# Editing a minibinder against a Pseudomonas DUF2591 protein

The target is a DUF2591 domain-containing protein from an unclassified Pseudomonas.

Target sequence: MKTVRTAELIGAALDWAVGIAVGEHITRIVGDHPHVLINGQIAGRYLPSTDWSQGGPLIEKCMVRTQYAADTEKRADAGCLAQVWRPYAMAHGDTLLIAACRAIVAANLGDEVQIPAELLP

Starting binder: MTREEELVEAIKKYLKENGISKEDWLNVGFDLHQYLVDEFGVYDAIYSARVIKKAVKELKEEQ

A model of the two together, with the target as the first chain:
């Protein structure tokens, strides 16, 4: 396990952290990525931060508010912001899914998270 | 005074000076983040949210 800032989570580490934060998916790390278990069997990669079919339902369930930055020339932050209320958290990311996933993780796990070293470069 | 304390006081001042009602303090979170970006160079939204939460908590305690 290594401590990672939630604001820097990306890829497999972010996807794993979302699984921990939401707690509704049983996942298992296979190789370098979390995978979904269905009826005790590996069903596929858990990809909430890049696959809309997986991330979209989380946005709806967690009532994520998003802002897609239309004018990025004035901003030093990433192009997307996300906000949740229970508990309150906000995050930024290069895509709506990344921002939303980071906000969900920040709300549930805080500003720093413990990540299995095998999910880190 | 720490940097975080400075930012907390700035958010409290912003909310008071702009007449933002209690029910909207967290609803203007993106505007508060933008204020921290523009005036203080704080682009980390996770950190902004921590500052905003603390400022809102302190304002409620001052009521």
């Amino acid at each position: 396990m290594k401590t990672v800032r939630t604001a820097e989570l990306i890829g497999a580490a972010l996807d794993w952290a979302v699984g921990i934060a939401v707690g509704e998916h049983i996942t298992r790390i296979v190789g370098d990525h979390p995978h979904v278990l269905i009826n005790g069997q590996i069903a596929g990669r858990y990809l909430p931060s890049t696959d809309w079919s997986q991330g979209g339902p989380l946005i709806e369930k967690c009532m994520v508010r998003t802002q897609y930055a239309a004018d990025t020339e004035k901003r030093a932050d990433a192009g997307c912001l996300a906000q949740v209320w229970r508990p309150y958290a906000m995050a930024h990311g290069d895509t709506l899914l990344i921002a939303a996933c980071r906000a969900i993780v920040a709300a549930n796990l805080g500003d720093e998270v413990q990540i299995p070293a095998e999910l880190l470069p | 005074m720490t940097r975080e304390e400075e930012l907390v006081e700035a958010i409290k001042k912003y909310l008071k000076e702009n007449g933002i009602s209690k029910e909207d303090w967290l609803n203007v979170g993106f505007d508060l983040h933008q204020y921290l970006v523009d005036e203080f160079g704080v682009y980390d939204a996770i950190y902004s949210a921590r500052v905003i939460k603390k400022a809102v908590k302190e304002l409620k305690e001052e009521q």

However plausible, all structures and binding effects here are computed, not measured.

## Round 1: Asn27→Trp + Phe30→Ile

The Asn27→Trp + Phe30→Ile variant is predicted to bind far more weakly than its parent, the starting binder. In the parent's second helix, Asn27 makes a backbone hydrogen bond to target Arg65, while Phe30 nestles against target Arg65, Thr66, Gln67, Leu81, Ala82, Gln83 and Met90. The variant cannot be placed reliably, and either edit could be responsible.

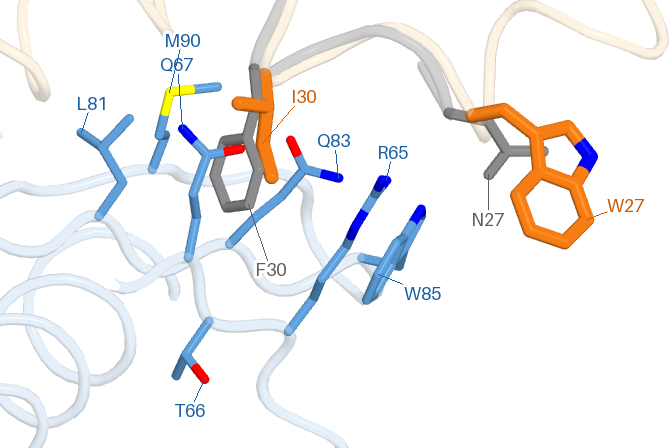
Asn27→Trp + Phe30→Ile overlaid on the parent's pose, with old side chains gray, new ones orange and target residues, including Arg65, Leu81 and Met90, blue. Throughout, dashed lines are the polar contacts of just the one model drawn; the text goes by what most predictions agree on, which may be fewer bonds.

## Round 2: Ala49→Ile

Grafting Ala49→Ile onto the parent is predicted to loosen its grip severely. Ala49, in the binder's third helix, sits against target Tyr88, Ala89 and Met90. No trustworthy complex emerges with isoleucine, probably because a branched side chain needs more room than a methyl group.

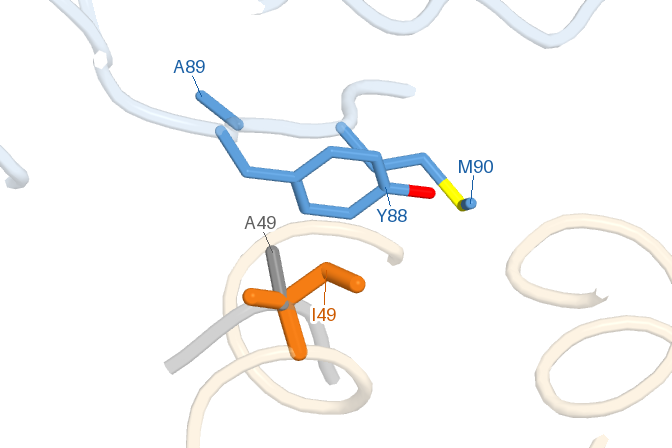
Ala49→Ile beside target Tyr88, Ala89 and Met90.

## Round 3: Leu26→Ile + Phe30→Glu

If the binder takes on Leu26→Ile + Phe30→Glu, its engagement is expected to be badly impaired. The parent's Leu26 leans on target Tyr88, but the variant's contacts are uncertain. Burying a carboxylate in place of the Phe30 ring should be costly, although the two edits aren't separated here.

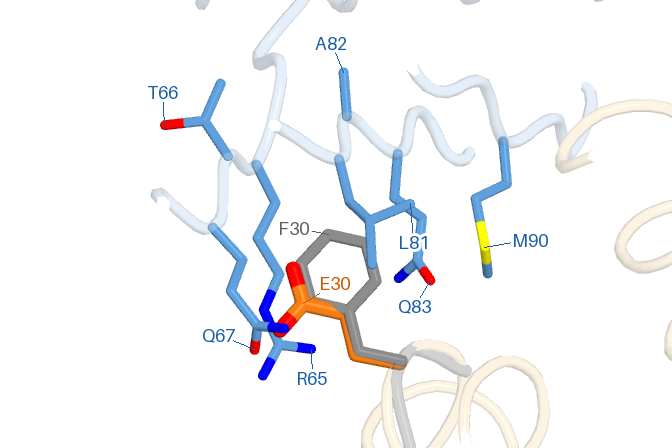
Phe30→Glu overlaid on the parent's pose, near target Arg65, Gln67, Leu81 and Met90.

## Round 4: Phe30→Leu

The Phe30→Leu variant is expected to bind much more weakly than the parent. With only this residue changed, the binder loses its well-defined placement. Hydrophobicity alone seems insufficient: the target surface around Gln67, Leu81 and Met90 may need a broad, flat ring.

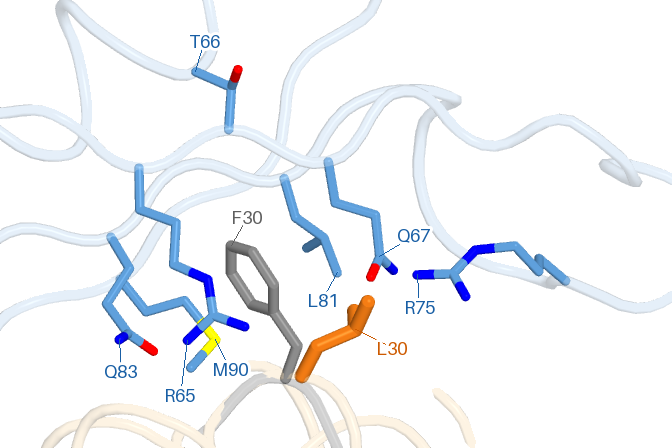
Phe30→Leu overlaid on the parent's pose, near target Gln67, Leu81 and Met90.

## Round 5: Asp44→Phe

Putting Asp44→Phe into the parent greatly weakens its modelled hold. Asp44, in the loop between the binder's second and third helices, forms a salt bridge with target Arg5. Phenylalanine cannot pair with that charge in the same way, which may be why no convincing complex results.

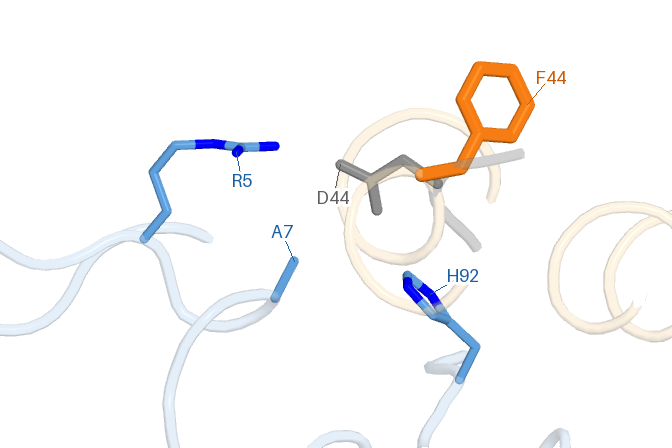
Asp44→Phe overlaid on the parent's pose, near target Arg5, Ala7 and His92.

## Round 6: Ala45→Gln

With Ala45→Gln, engagement is predicted to suffer heavily. Ala45 starts the binder's third helix and lies against target Met90 and Ala91. Glutamine leaves the binding mode unresolved, perhaps because a long polar side chain cannot fit where the chains come so close.

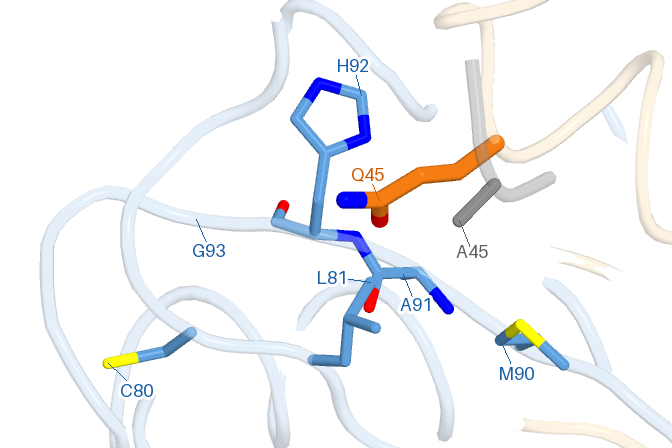
Ala45→Gln overlaid on the parent's pose, near target Met90, Ala91 and His92.

## Round 7: Asn27→Asp

The Asn27→Asp variant is expected to bind on par with the parent. Aspartate keeps the backbone hydrogen bond to target Arg65 and adds a salt bridge to it. The cost of stripping water from the charges may cancel their attraction. The parent keeps Asn27.

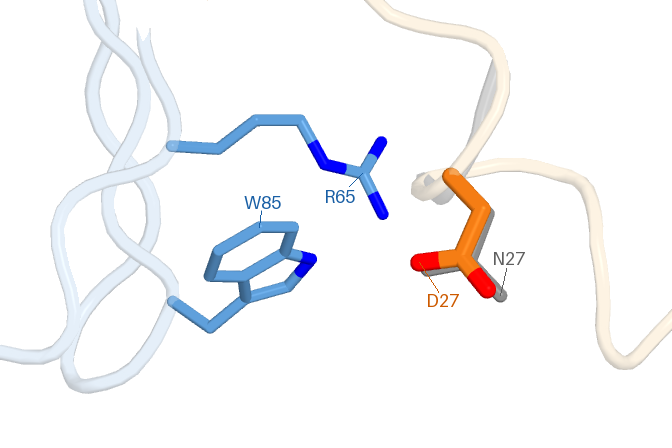
Asn27→Asp beside target Arg65 and Trp85.

## Round 8: Phe30→Tyr

Introducing Phe30→Tyr is predicted to loosen the parent's grip. The setback is smaller than with leucine, although the placement is again doubtful. Keeping the ring plausibly preserves some fit against target Leu81 and Met90, while the extra hydroxyl may lack space or a partner.

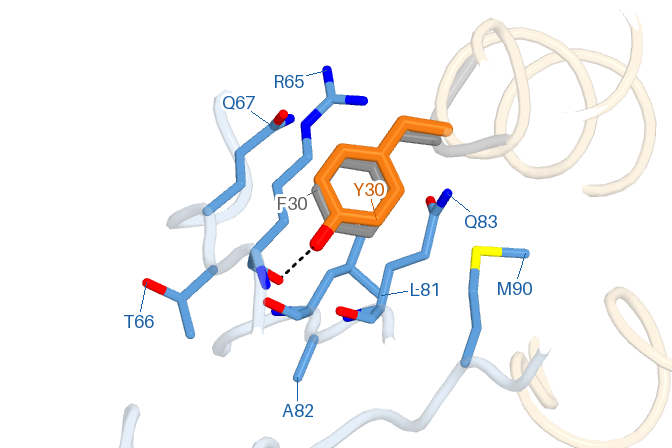
Phe30→Tyr beside target Arg65, Gln67, Leu81 and Met90.

## Round 9: Lys53→His

If the binder adopts Lys53→His, its engagement is expected to be impaired. Lys53, in the binder's third helix, rests on target Tyr88. The shorter, stiffer histidine may not lie along that ring as well, but the variant's structure is too uncertain to tell.

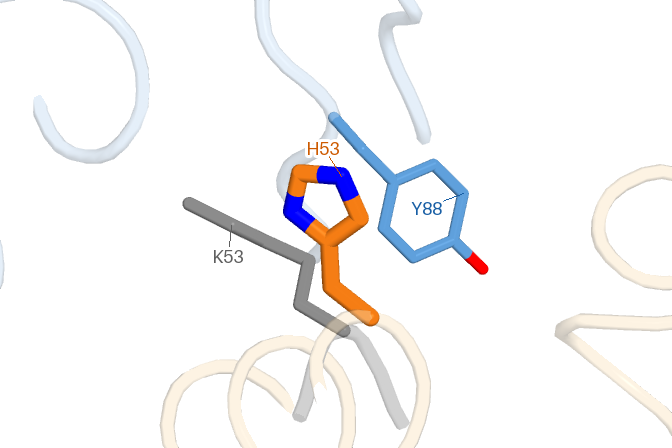
Lys53→His beside target Tyr88.

## Round 10: Ala49→Arg

The Ala49→Arg variant is expected to bind far more weakly than the parent. A long, charged side chain replaces the methyl facing target Tyr88, Ala89 and Met90, and no dependable pose remains. Since nonpolar isoleucine also fares badly, size is the likeliest shared problem.

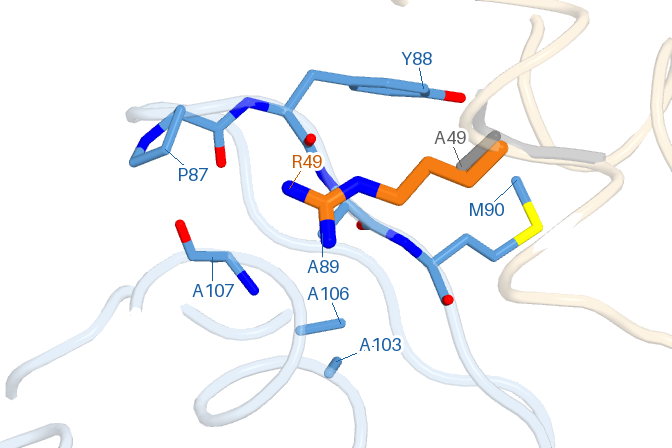
Ala49→Arg overlaid on the parent's pose, near target Tyr88, Ala89 and Met90.

## Round 11: Leu26→Gln + Gln34→Ile

Grafting Leu26→Gln + Gln34→Ile onto the parent improves its predicted grip. Like the leucine it replaces, Gln26 touches target Tyr88, but it also reaches target Trp85 and makes a backbone hydrogen bond to target Gln83. Further along the second helix, Gln34 only grazes target Arg75, and Ile34 only grazes target Gln67 and Arg75.

Elsewhere, binder Trp25 now meets target Tyr88, binder Lys53 hydrogen-bonds to that tyrosine's backbone, and binder Asp38 forms a salt bridge with target Arg75. Binder Ala49 loses target Ala89 and Met90, and binder Ile52 loses target Tyr88. Glutamine may suit this mixed aromatic and polar patch, but neither edit is tested alone. Both carry forward into the new parent.

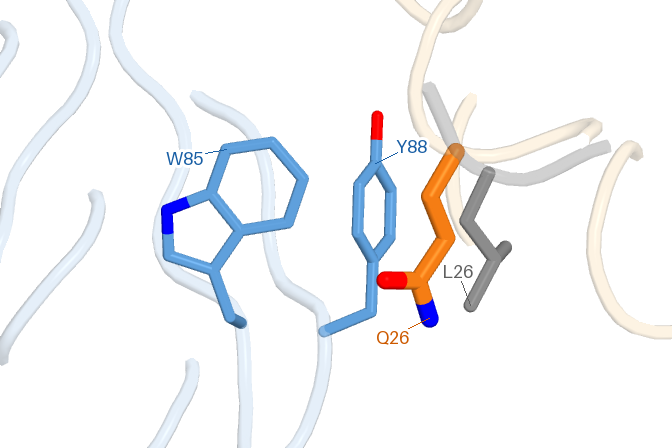
Leu26→Gln beside target Trp85 and Tyr88.

## Round 12: Ala45→Ser

With Ala45→Ser, the binder's computed engagement drops sharply. Adding just a hydroxyl next to target Met90 and Ala91 leaves the complex poorly defined. Together with the glutamine result, this suggests a spot that tolerates little extra bulk or polarity.

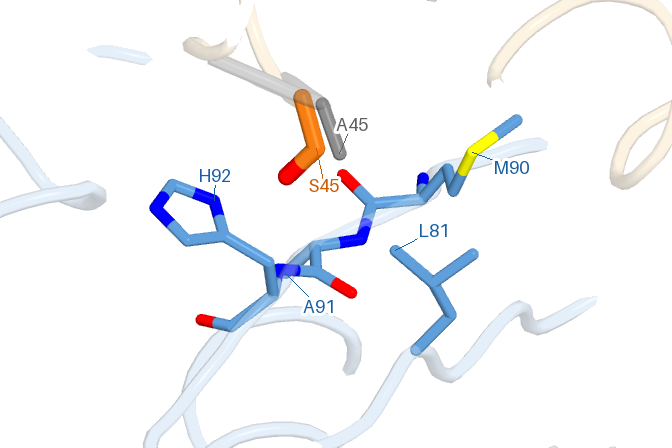
Ala45→Ser overlaid on the parent's pose, near target Met90, Ala91 and His92.

## Round 13: Asp38→Glu + Ile46→Leu

The Asp38→Glu + Ile46→Leu variant is predicted to bind more weakly than the parent. Glu38 gives up the salt bridge to target Arg75 and merely brushes target Thr72. In the third helix, Leu46 keeps isoleucine's contacts with target Thr6, Ala7, Ala91, Ala106 and Asp111, plus the backbone-to-backbone hydrogen bond with target Met90. Either the lost charge pair or a subtly poorer leucine fit could contribute.

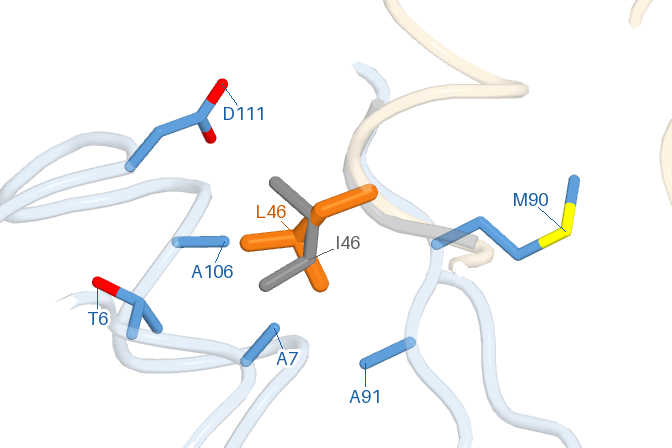
Ile46→Leu beside target Thr6, Ala7, Met90, Ala91, Ala106 and Asp111.

## Round 14: Asp38→Asn

Putting Asp38→Asn into the parent leaves its modelled grip about unchanged. The salt bridge to target Arg75 disappears again, and Asn38 only skims target Thr72 and Lys74. That bridge thus looks dispensable, so its loss alone probably doesn't explain round 13. The parent keeps Asp38.

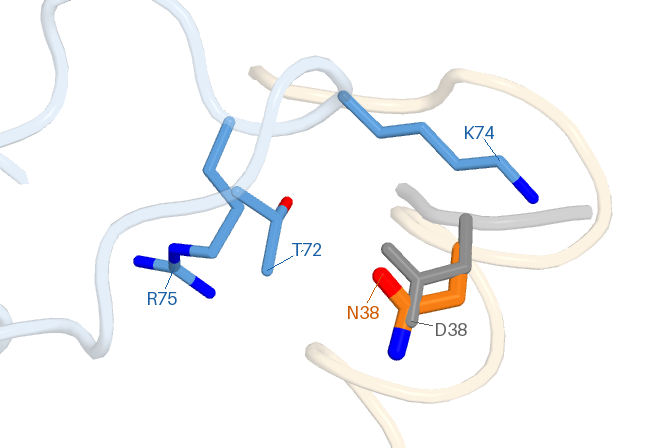
Asp38→Asn beside target Thr72, Lys74 and Arg75.

## Round 15: Lys22→Leu

If the binder takes on Lys22→Leu, its engagement is expected to be enhanced. Position 22 lies in the loop before the second helix, where neither residue makes lasting contact with the target. Binder Lys53 regains its packing against target Tyr88, but the contacts don't really explain the gain. This variant becomes the parent.

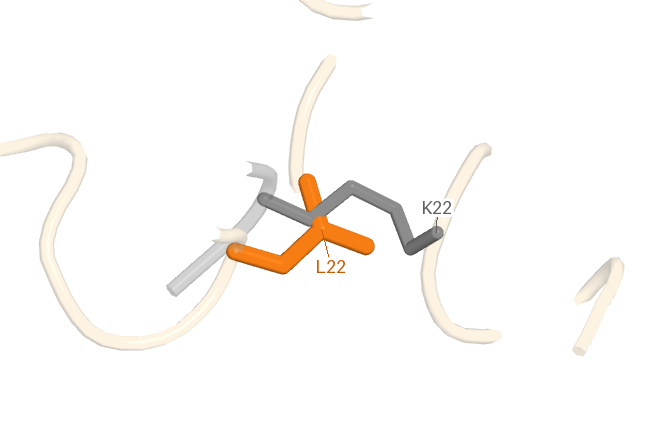
Lys22→Leu, with no target residue near enough to draw.

## Round 16: His33→Leu

The His33→Leu variant is expected to bind much more weakly than the parent. His33, one helical turn from binder Phe30, rests against target Leu81 and Met90. Despite those greasy neighbours, leucine yields no reliable complex, so histidine's flat shape or polarity may matter.

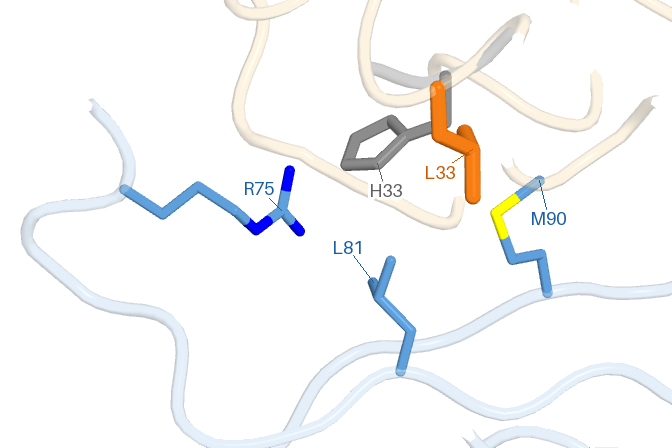
His33→Leu overlaid on the parent's pose, near target Arg75, Leu81 and Met90.

## Round 17: Gly29→Ser

Adding Gly29→Ser to the parent tightens its predicted grip. Gly29, in the second helix, hardly reaches target Gln83, Tyr88 and Met90, whereas serine both presses against Tyr88 and hydrogen-bonds to it, plausibly filling a small gap. Binder Ala45 gains contact with target His92 and binder Ala49 recovers target Met90, while binder Lys53 loses its hydrogen bond to the target's Tyr88 backbone. The edit is kept.

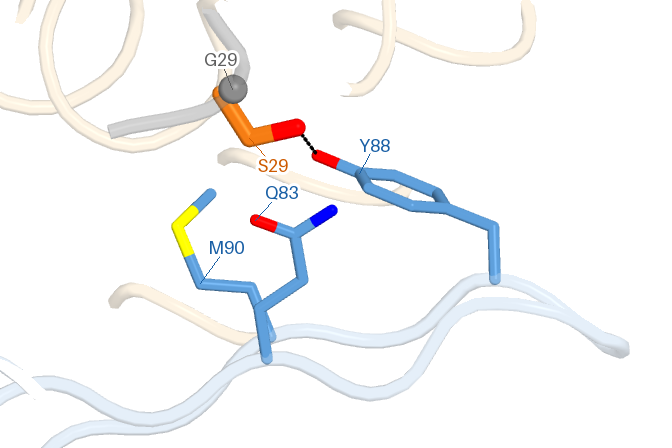
Gly29→Ser beside target Gln83, Tyr88 and Met90.

## What this target wants from a binder

The best design carries Lys22→Leu + Leu26→Gln + Gly29→Ser + Gln34→Ile. Its interface is confidently modelled, and it is predicted to bind far better than the starting binder.

Final sequence: MTREEELVEAIKKYLKENGISLEDWQNVSFDLHIYLVDEFGVYDAIYSARVIKKAVKELKEEQ

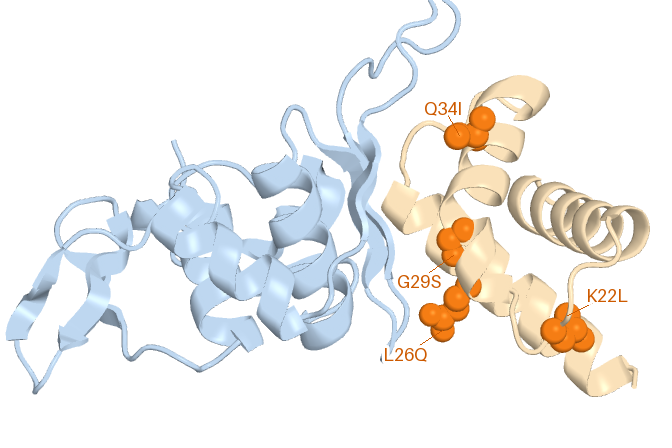
The final complex, with the target pale blue, the binder pale orange and side chains that differ from the start as orange spheres.

The predictions favor flat rings against target Leu81 and Met90: phenylalanine at binder position 30 and histidine at 33. In the binder's third helix they favor alanine at 45 and 49, with isoleucine the safer choice at 46, although leucine there is only tested in a pair.

Around target Tyr88, they favor a small hydrogen-bonding serine at binder position 29, a long lysine at 53, and glutamine at 26, introduced together with isoleucine at 34. Leucine at 22 also helps, apparently indirectly.

Salt bridges appear unequal. Binder Asp44, facing target Arg5, looks worth keeping, whereas gaining a bridge to target Arg65 or losing one to target Arg75 changes little. Above all, the predictions argue against enlarging either alanine or replacing either ring with an aliphatic side chain.